Client: The target is the HitA protein from Betaproteobacteria, with this sequence: MTDCIFCKIVSKDIPASIVYEDDDMVCFKDINPSAPVHLLLIPKTHFDSLAHAKPEHEALLGKMMMKVPQIAADNGLANGFKTQINTGKGGGQEVFHLHIHILGRPA

The starting minibinder is: SSRRELRRLERRLERIQRALLRMSRAATRLAKRVRADDSISPGEKKRIFEAILKILMAIVRADNPVEDMLEEVRRALQ

Computed backbone of the complex, before any changes:
């Protein structure tokens, strides 16, 4: 029942290390990184997970996925990166605001 | 009775959940005050914001099992 921490980052109530932002999405560094580069790409519109996506989220999800390679390349991952979405508690999701992990080791 | 015990557990879990919410909102207010304080250097602000984000993530991680337990108790009360 806590307020959404990622919505607070979108609203700028909580500053984060933002590496990319547009009208639809924001990407910032994970505060507890599990790789040398660990980024979180989130929509500005809140929905809990990929399993909660509705037809109106289709274009947004497409935009987000298409942006991942550029964000990765701009952050040292042009040689390759892992793209991961954890869906639900069984998938290891801890923050229930959809997010795409971008992970890797810079070359 | 077991039903009375389940209702007592439900109320205790709800109290914990409300306390976590208050802590989350307090940490957010602190972040807003630090952001607005021009006497704090950018380097100091960065370190403070990183600590606040870690606290907020710890609150999320504590809240998740409380929510799980509440779901279980409420199912048992149906």
């Amino acid at each position: 029942m806590t307020d959404c921490i990622f919505c607070k980052i979108v609203s700028k109530d909580i500053p984060a290390s933002i590496v990319y932002e547009d009208d639809d999405m924001v990407c910032f560094k994970d505060i507890n990184p599990s790789a040398p580069v660990h980024l979180l790409l989130i929509p500005k519109t809140h929905f809990d997970s990929l399993a909660h996506a509705k037809p109106e989220h289709e274009a947004l999800l497409g935009k987000m996925m298409m942006k991942v390679p550029q964000i990765a390349a701009d952050n040292g991952l042009a040689n390759g990166f892992k793209t991961q979405i954890n869906t639900g508690k069984g998938g290891g999701q801890e923050v229930f605001h959809l997010h795409i992990h971008i992970l890797g080791r810079p070359a | 009775s077991s039903r009375r015990e389940l209702r007592r557990l439900e109320r205790r879990l709800e109290r914990i959940q409300r306390a976590l919410l208050r802590m989350s909102r307090a940490a957010t207010r602190l972040a807003k005050r630090v952001r607005a304080d021009d006497s704090i250097s950018p380097g100091e602000k960065k370190r403070i914001f990183e600590a606040i984000l870690k606290i907020l993530m710890a609150i999320v991680r504590a809240d998740n099992p409380v929510e799980d337990m509440l779901e279980e108790v409420r199912r048992a009360l149906q």

Consultant: All the structures and binding effects here are computed predictions, so experiments could show something different.

Client: What does R25E/R61Y do to the binder?

Consultant: It gives a predicted loss in binding. Arg25, on the binder's first helix, forms a salt bridge with the target's Asp3, and glutamate puts a like charge there instead. On the second helix, Tyr61 still lies against the target's Glu94 but cannot keep the salt bridge that Arg61 made. Either lost charge pair could be responsible.

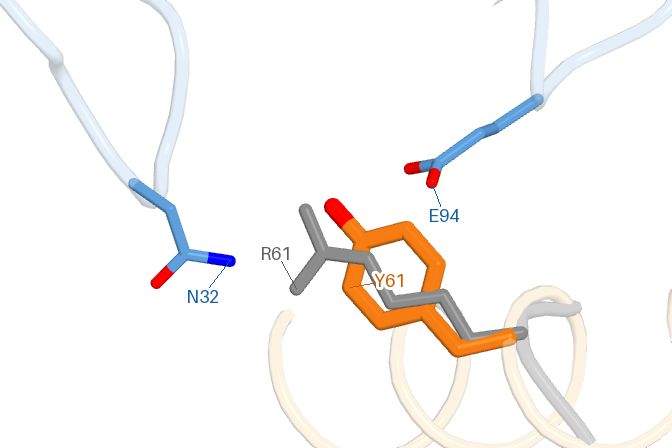
R61Y beside the target's Asn32 and Glu94, with the old side chain in gray, the new one in orange and target residues in blue. Each close-up shows one of several predicted models, with close polar atoms joined by dashes; a bond that most other predictions lack is treated as absent in the text.

Client: How about F49V/L53I, on the second helix?

Consultant: Predicted binding is greatly reduced. Leu53 reaches the target's Ile14, Ala16 and Ile31, whereas isoleucine keeps only Ile31. Val49 still meets the target's Pro15, as Phe49 did. Both new side chains branch close to the backbone and may fit this nonpolar surface poorly, though their effects can't be separated.

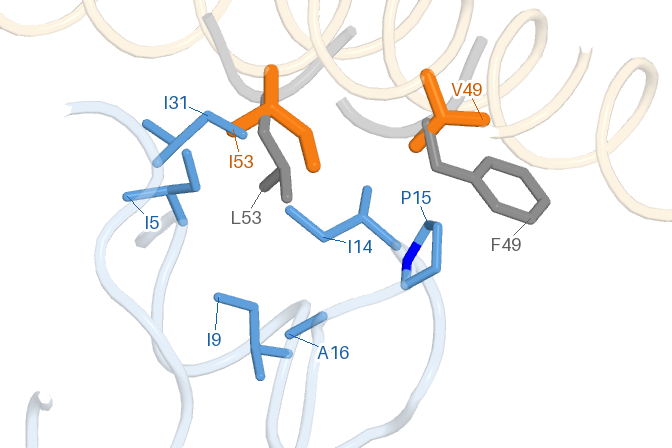
F49V/L53I with the target's Ile14, Pro15, Ala16 and Ile31.

Client: And M57L/R61T, further along that helix?

Consultant: This mutant is expected to be a weaker binder. Met57 rests on the target's Ile5 and Val95; leucine trades Val95 for Ile31, which the binder's Leu53 stops touching. Thr61 only grazes the target's Glu94, and the salt bridge is gone.

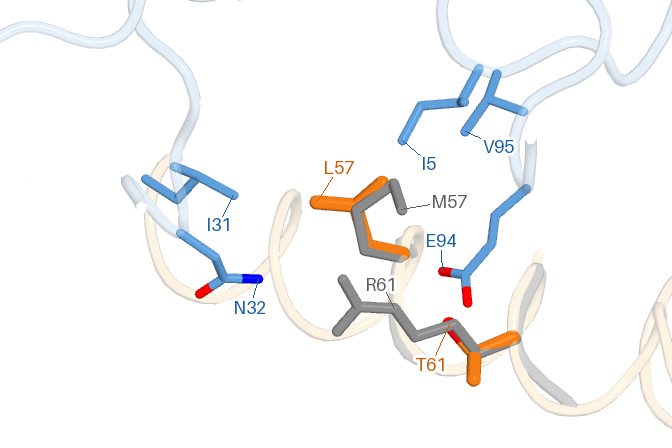
M57L/R61T near the target's Ile5, Ile31, Glu94 and Val95.

Client: What happens with V60L?

Consultant: It is predicted to destabilize the complex. Val60 sits at the edge of contact with the target's Ile5, Glu94 and Val95, and the longer leucine settles against Val95. That added contact doesn't explain the loss.

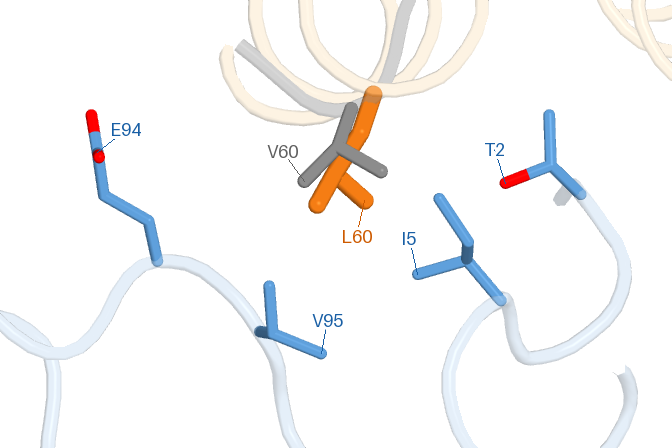
V60L among the target's Thr2, Ile5, Glu94 and Val95.

Client: What about M57A?

Consultant: Predicted binding is reduced. Alanine loses the target's Val95 and only brushes Ile5 and Asn32, while the binder's Leu53 slips off the target's Ala16. Methionine's long, flexible side chain probably matters because it spans Ile5 and Val95, which neither alanine nor leucine does.

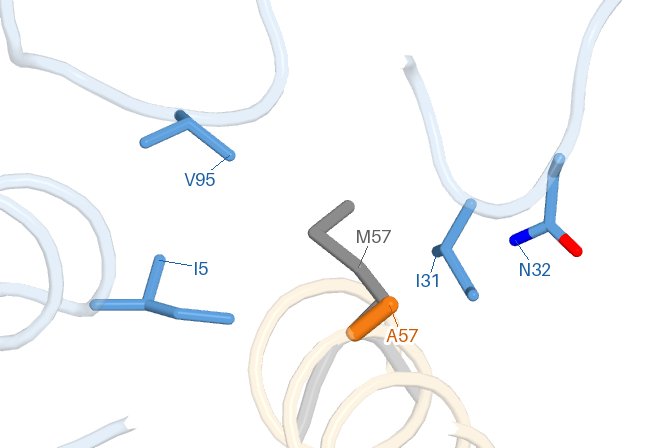
M57A with the target's Ile5, Ile31, Asn32 and Val95.

Client: How does T28W/D68Y fare?

Consultant: It brings a large predicted loss. On the first helix, Trp28 keeps threonine's contacts with the target's Lys8 and Ile14 but drops the hydrogen bond to Lys8. The binder's Ser24 also loses its bond to Lys8, and its Lys32 parts from the target's Asp13, suggesting that the bulky ring disturbs its neighbors. On the second helix, Tyr68 gives up Asp68's salt bridge to the target's Lys89, which may add to the cost.

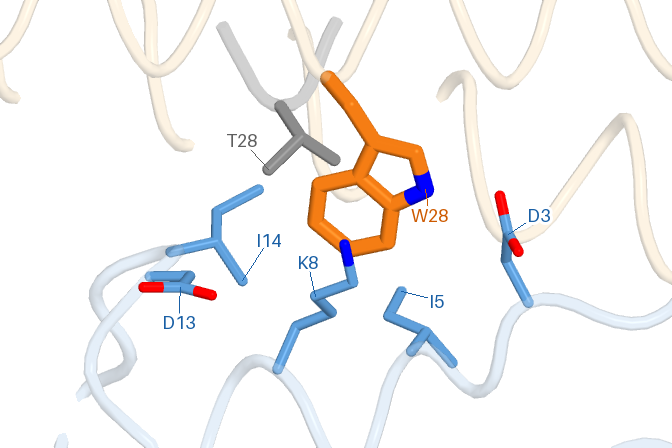
T28W beside the target's Lys8, Asp13 and Ile14.

Client: What is the effect of R7E?

Consultant: Predicted binding is essentially unchanged. Position 7 lies early in the first helix, where neither side chain has lasting contact with the target, which is probably why a charge reversal is tolerated. The starting design remains the baseline.

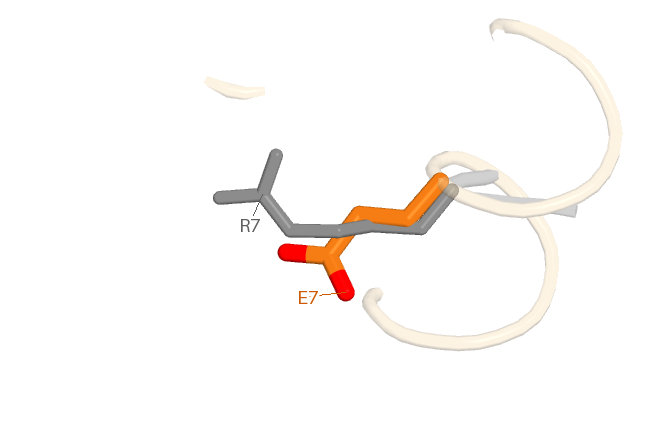
R7E, with no target residue close enough to be drawn.

Client: And F49M?

Consultant: The mutant is expected to bind more weakly. Methionine still touches the target's Pro15, but the binder's Thr28 and Leu53 lose contact with the target's Ile14 and Ala16, respectively. Aromatic rings stack well against proline, and a flexible chain may seat this region less firmly.

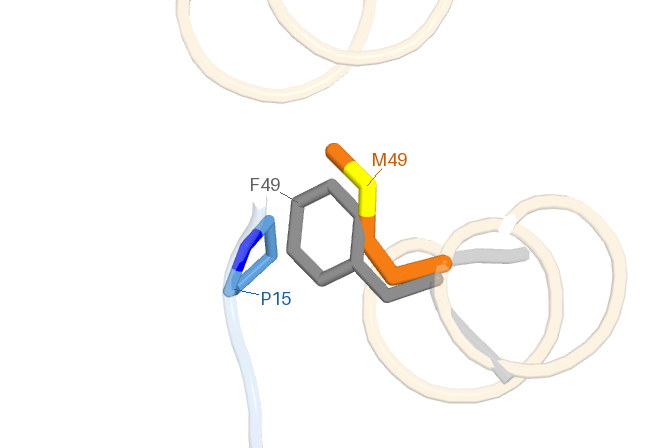
F49M next to the target's Pro15.

Client: What comes of L53F/M57H?

Consultant: It is predicted to destabilize the complex severely. Phe53 gains the target's Ile5 and Ile9 while losing Ala16. His57 hydrogen-bonds to the target's Glu94 but abandons Ile5 and Val95. Elsewhere, the binder's Ser24 and Val60 gain contacts. Losing methionine's nonpolar fit, or crowding at position 53, may outweigh these additions.

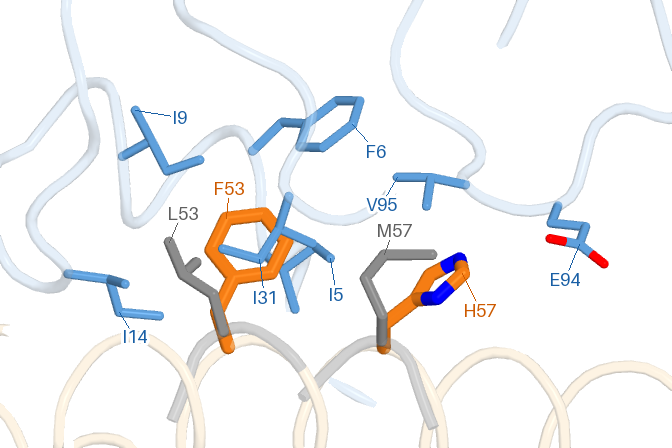
L53F/M57H among the target's Ile5, Ile9, Ile14, Ile31, Glu94 and Val95.

Client: How about L56E/P65R?

Consultant: That gives a predicted gain, and the mutant becomes the baseline. Glu56, on the second helix, keeps leucine's contacts with the target's Ile5 and Ile14 and adds a salt bridge to Lys8. Position 65 stays clear of the target before and after. The binder's Leu53 shifts from the target's Ile14 and Ala16 toward Ile5, and its Asp68 sits less closely against the target's Lys89. The new salt bridge is a plausible cause, but P65R could contribute indirectly.

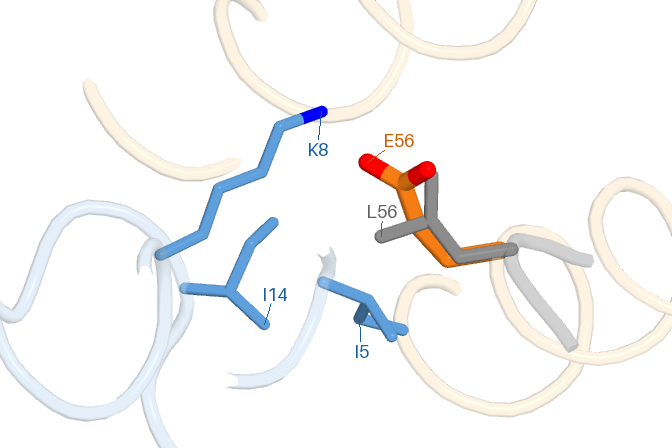
L56E with the target's Ile5, Lys8 and Ile14.

Client: What does F49Y do on that baseline?

Consultant: It leaves predicted binding about the same, so Phe49 stays. Tyrosine lies against the target's Pro15 just as phenylalanine does, consistent with the aromatic ring being the useful feature.

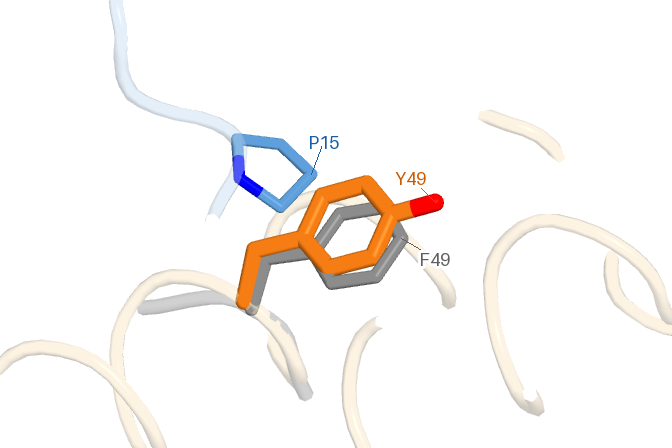
F49Y beside the target's Pro15.

Client: And E56F/V60Y?

Consultant: This is expected to be a much weaker binder. Phe56 retains the target's Ile5 and Ile14 but cannot form a salt bridge with Lys8. Tyr60 presses against the target's Ile5, Glu94 and Val95 and hydrogen-bonds to the backbone of Phe96. Meanwhile, the binder's Thr28 and Arg61 lose their close fit with the target's Lys8 and Glu94. The missing charge and the added bulk may both hurt.

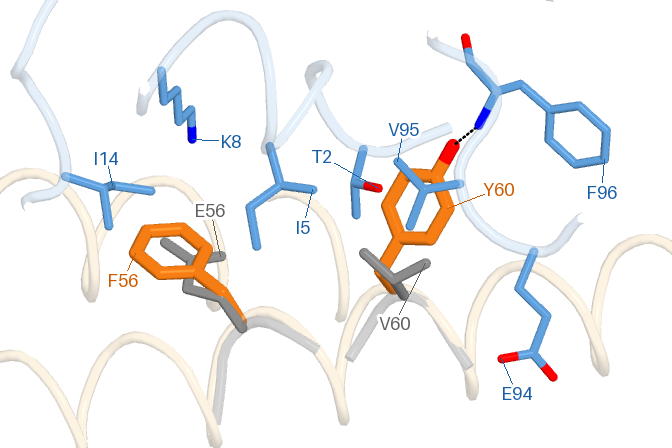
E56F/V60Y near the target's Ile5, Lys8, Ile14, Glu94, Val95 and Phe96.

Client: What happens with E56R?

Consultant: Predicted binding is reduced. Arginine keeps the target's Ile5 and Ile14 but swaps the Lys8 salt bridge for one with Asp3, also bonding to that residue's backbone. The binder's Arg25 loses its own bridge to Asp3, and its Ser24 and Thr28 lose their hydrogen bonds to Lys8. Arg56 seems to compete with a polar network that glutamate complements.

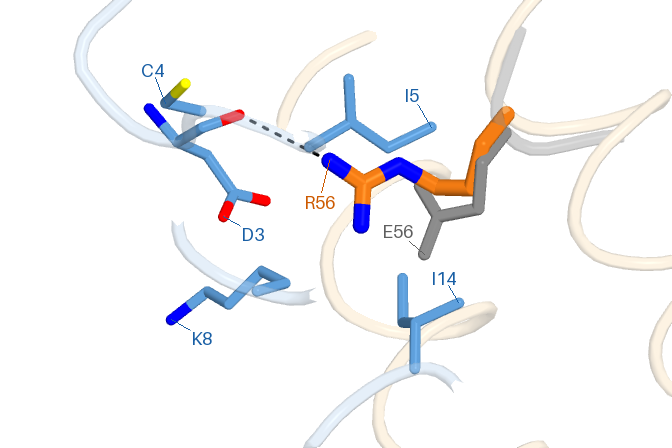
E56R with the target's Asp3, Ile5, Lys8 and Ile14.

Client: How does R35F/D63S compare?

Consultant: There is no appreciable predicted change, and neither mutation is kept. Arg35, on the first helix, hydrogen-bonds to the backbone of the target's Lys12, whereas Phe35 merely skims Pro15. On the second helix, Ser63 loses Asp63's bond to the backbone of the target's Met1 and most of its contact with Met1 and Thr2. These interactions may be worth little, unless the mutations offset each other.

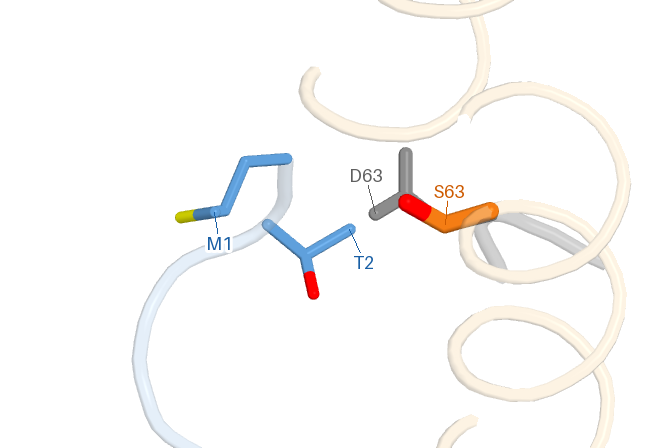
D63S beside the target's Met1 and Thr2.

Client: What about L53W?

Consultant: It is predicted to destabilize the complex. In this baseline, Leu53 touches the target's Ile5 and Ile31, and tryptophan adds Ile9, Ala16 and Phe28. The contacts alone don't account for the loss. Together with the isoleucine and phenylalanine mutants, it suggests that leucine's shape matters more than the area covered.

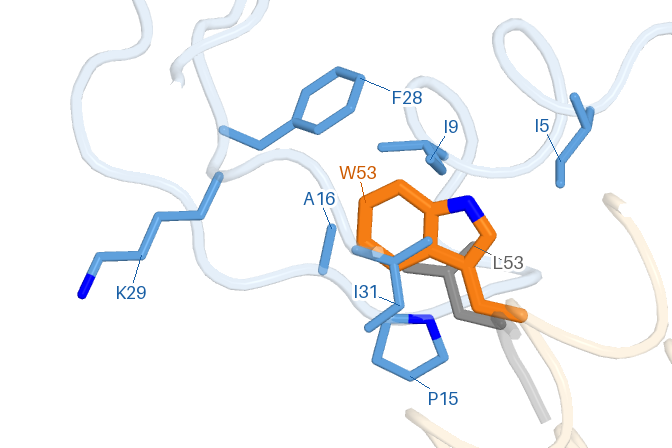
L53W among the target's Ile5, Ile9, Ala16, Phe28 and Ile31.

Client: And F49L/D63I?

Consultant: The result is a predicted loss. Leu49 still meets the target's Pro15, but without an aromatic face. Ile63 lets go of the target's Met1 and Thr2, and the binder's Leu21 also leaves Thr2. The earlier F49M result makes the missing ring a suspect, though either mutation could contribute.

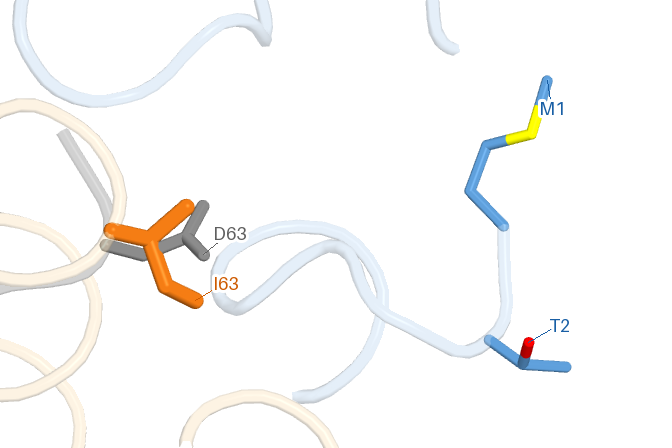
D63I near the target's Met1 and Thr2.

Client: What is the effect of R35Q?

Consultant: Predicted binding is improved, and R35Q joins L56E/P65R in the baseline. Glutamine preserves the hydrogen bond to the backbone of the target's Lys12 and also nestles against Pro15. The binder's Leu53 moves off the target's Ile5 and regains Ile14 and Ala16. A shorter, neutral hydrogen-bond donor may let this region sit more snugly.

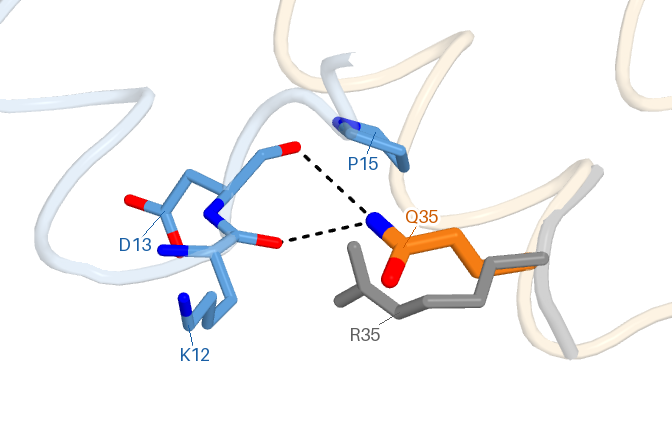
R35Q with the target's Lys12, Asp13 and Pro15.

Client: How does F49M behave with Gln35 present?

Consultant: It again gives a predicted loss. Met49 stays on the target's Pro15, but Gln35 loses its bond to the target's Lys12, and Leu53 slides from the target's Ile14 and Ala16 back to Ile5. The ring at position 49 appears to help hold its neighbors in place.

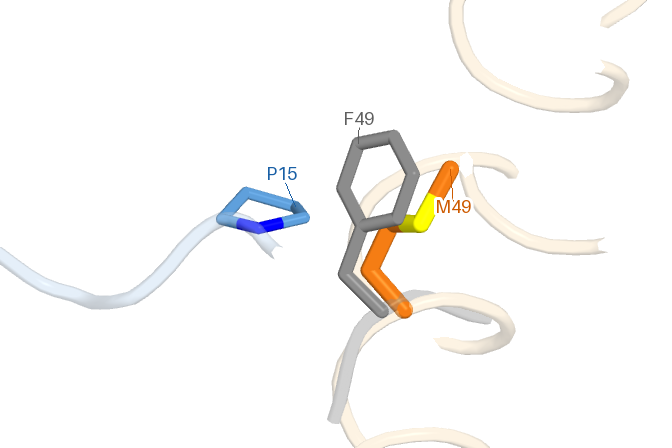
F49M beside the target's Pro15.

Client: What does L20F/T28I do, on the first helix?

Consultant: Predicted binding is sharply reduced. Ile28 touches the target's Ile14 in place of Lys8 and lacks the hydroxyl that bonded to that lysine. The binder's Ser24 loses Lys8 too, and its Gln35 separates from the target's Lys12 and Pro15. Phe20 gives up only Leu20's faint contact with the target's Thr2. That points toward T28I, although no mutant isolates it.

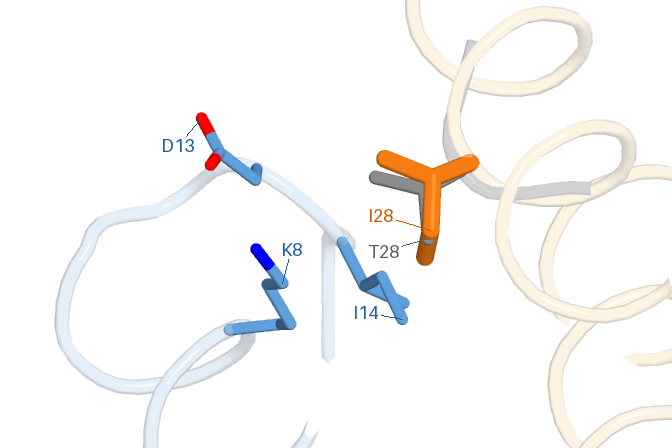
T28I near the target's Lys8, Asp13 and Ile14.

Client: Which design is best overall?

Consultant: The one carrying R35Q/L56E/P65R. It has a confidently predicted interface and is expected to be a much stronger binder than the starting design.

Its sequence is: SSRRELRRLERRLERIQRALLRMSRAATRLAKRVQADDSISPGEKKRIFEAILKIEMAIVRADNRVEDMLEEVRRALQ

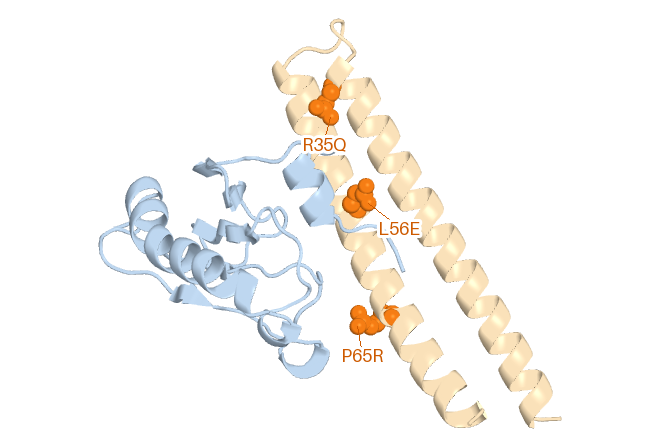
The whole final complex, with the target in pale blue, the binder in pale orange and the R35Q/L56E/P65R side chains as orange spheres.

Client: So what does this target want from a binder?

Consultant: The predictions favor a closely fitted nonpolar center on the binder's second helix. That means an aromatic ring at 49 against the target's Pro15, leucine at 53 among its Ile9, Ile14, Ala16 and Ile31, and methionine at 57 across its Ile5 and Val95. At 60, valine does better than leucine.

Around that center, they favor matched polar partners. The binder's Ser24, Thr28 and Glu56 converge on the target's Lys8, while glutamine at 35 reaches both the target's Lys12 backbone and Pro15. The binder's Arg25, Lys32 and Arg61 pair with the target's Asp3, Asp13 and Glu94, and its Asp68 and Glu71 with the target's Lys89, though the separate worth of these pairs is untested.

They argue against removing the ring at 49, shortening 57, placing a positive charge at 56 or enlarging 53 or 60, and probably against losing the hydroxyl at 28. Extra contact alone is a poor guide to predicted binding here, especially when a new side chain displaces the interactions of its neighbors.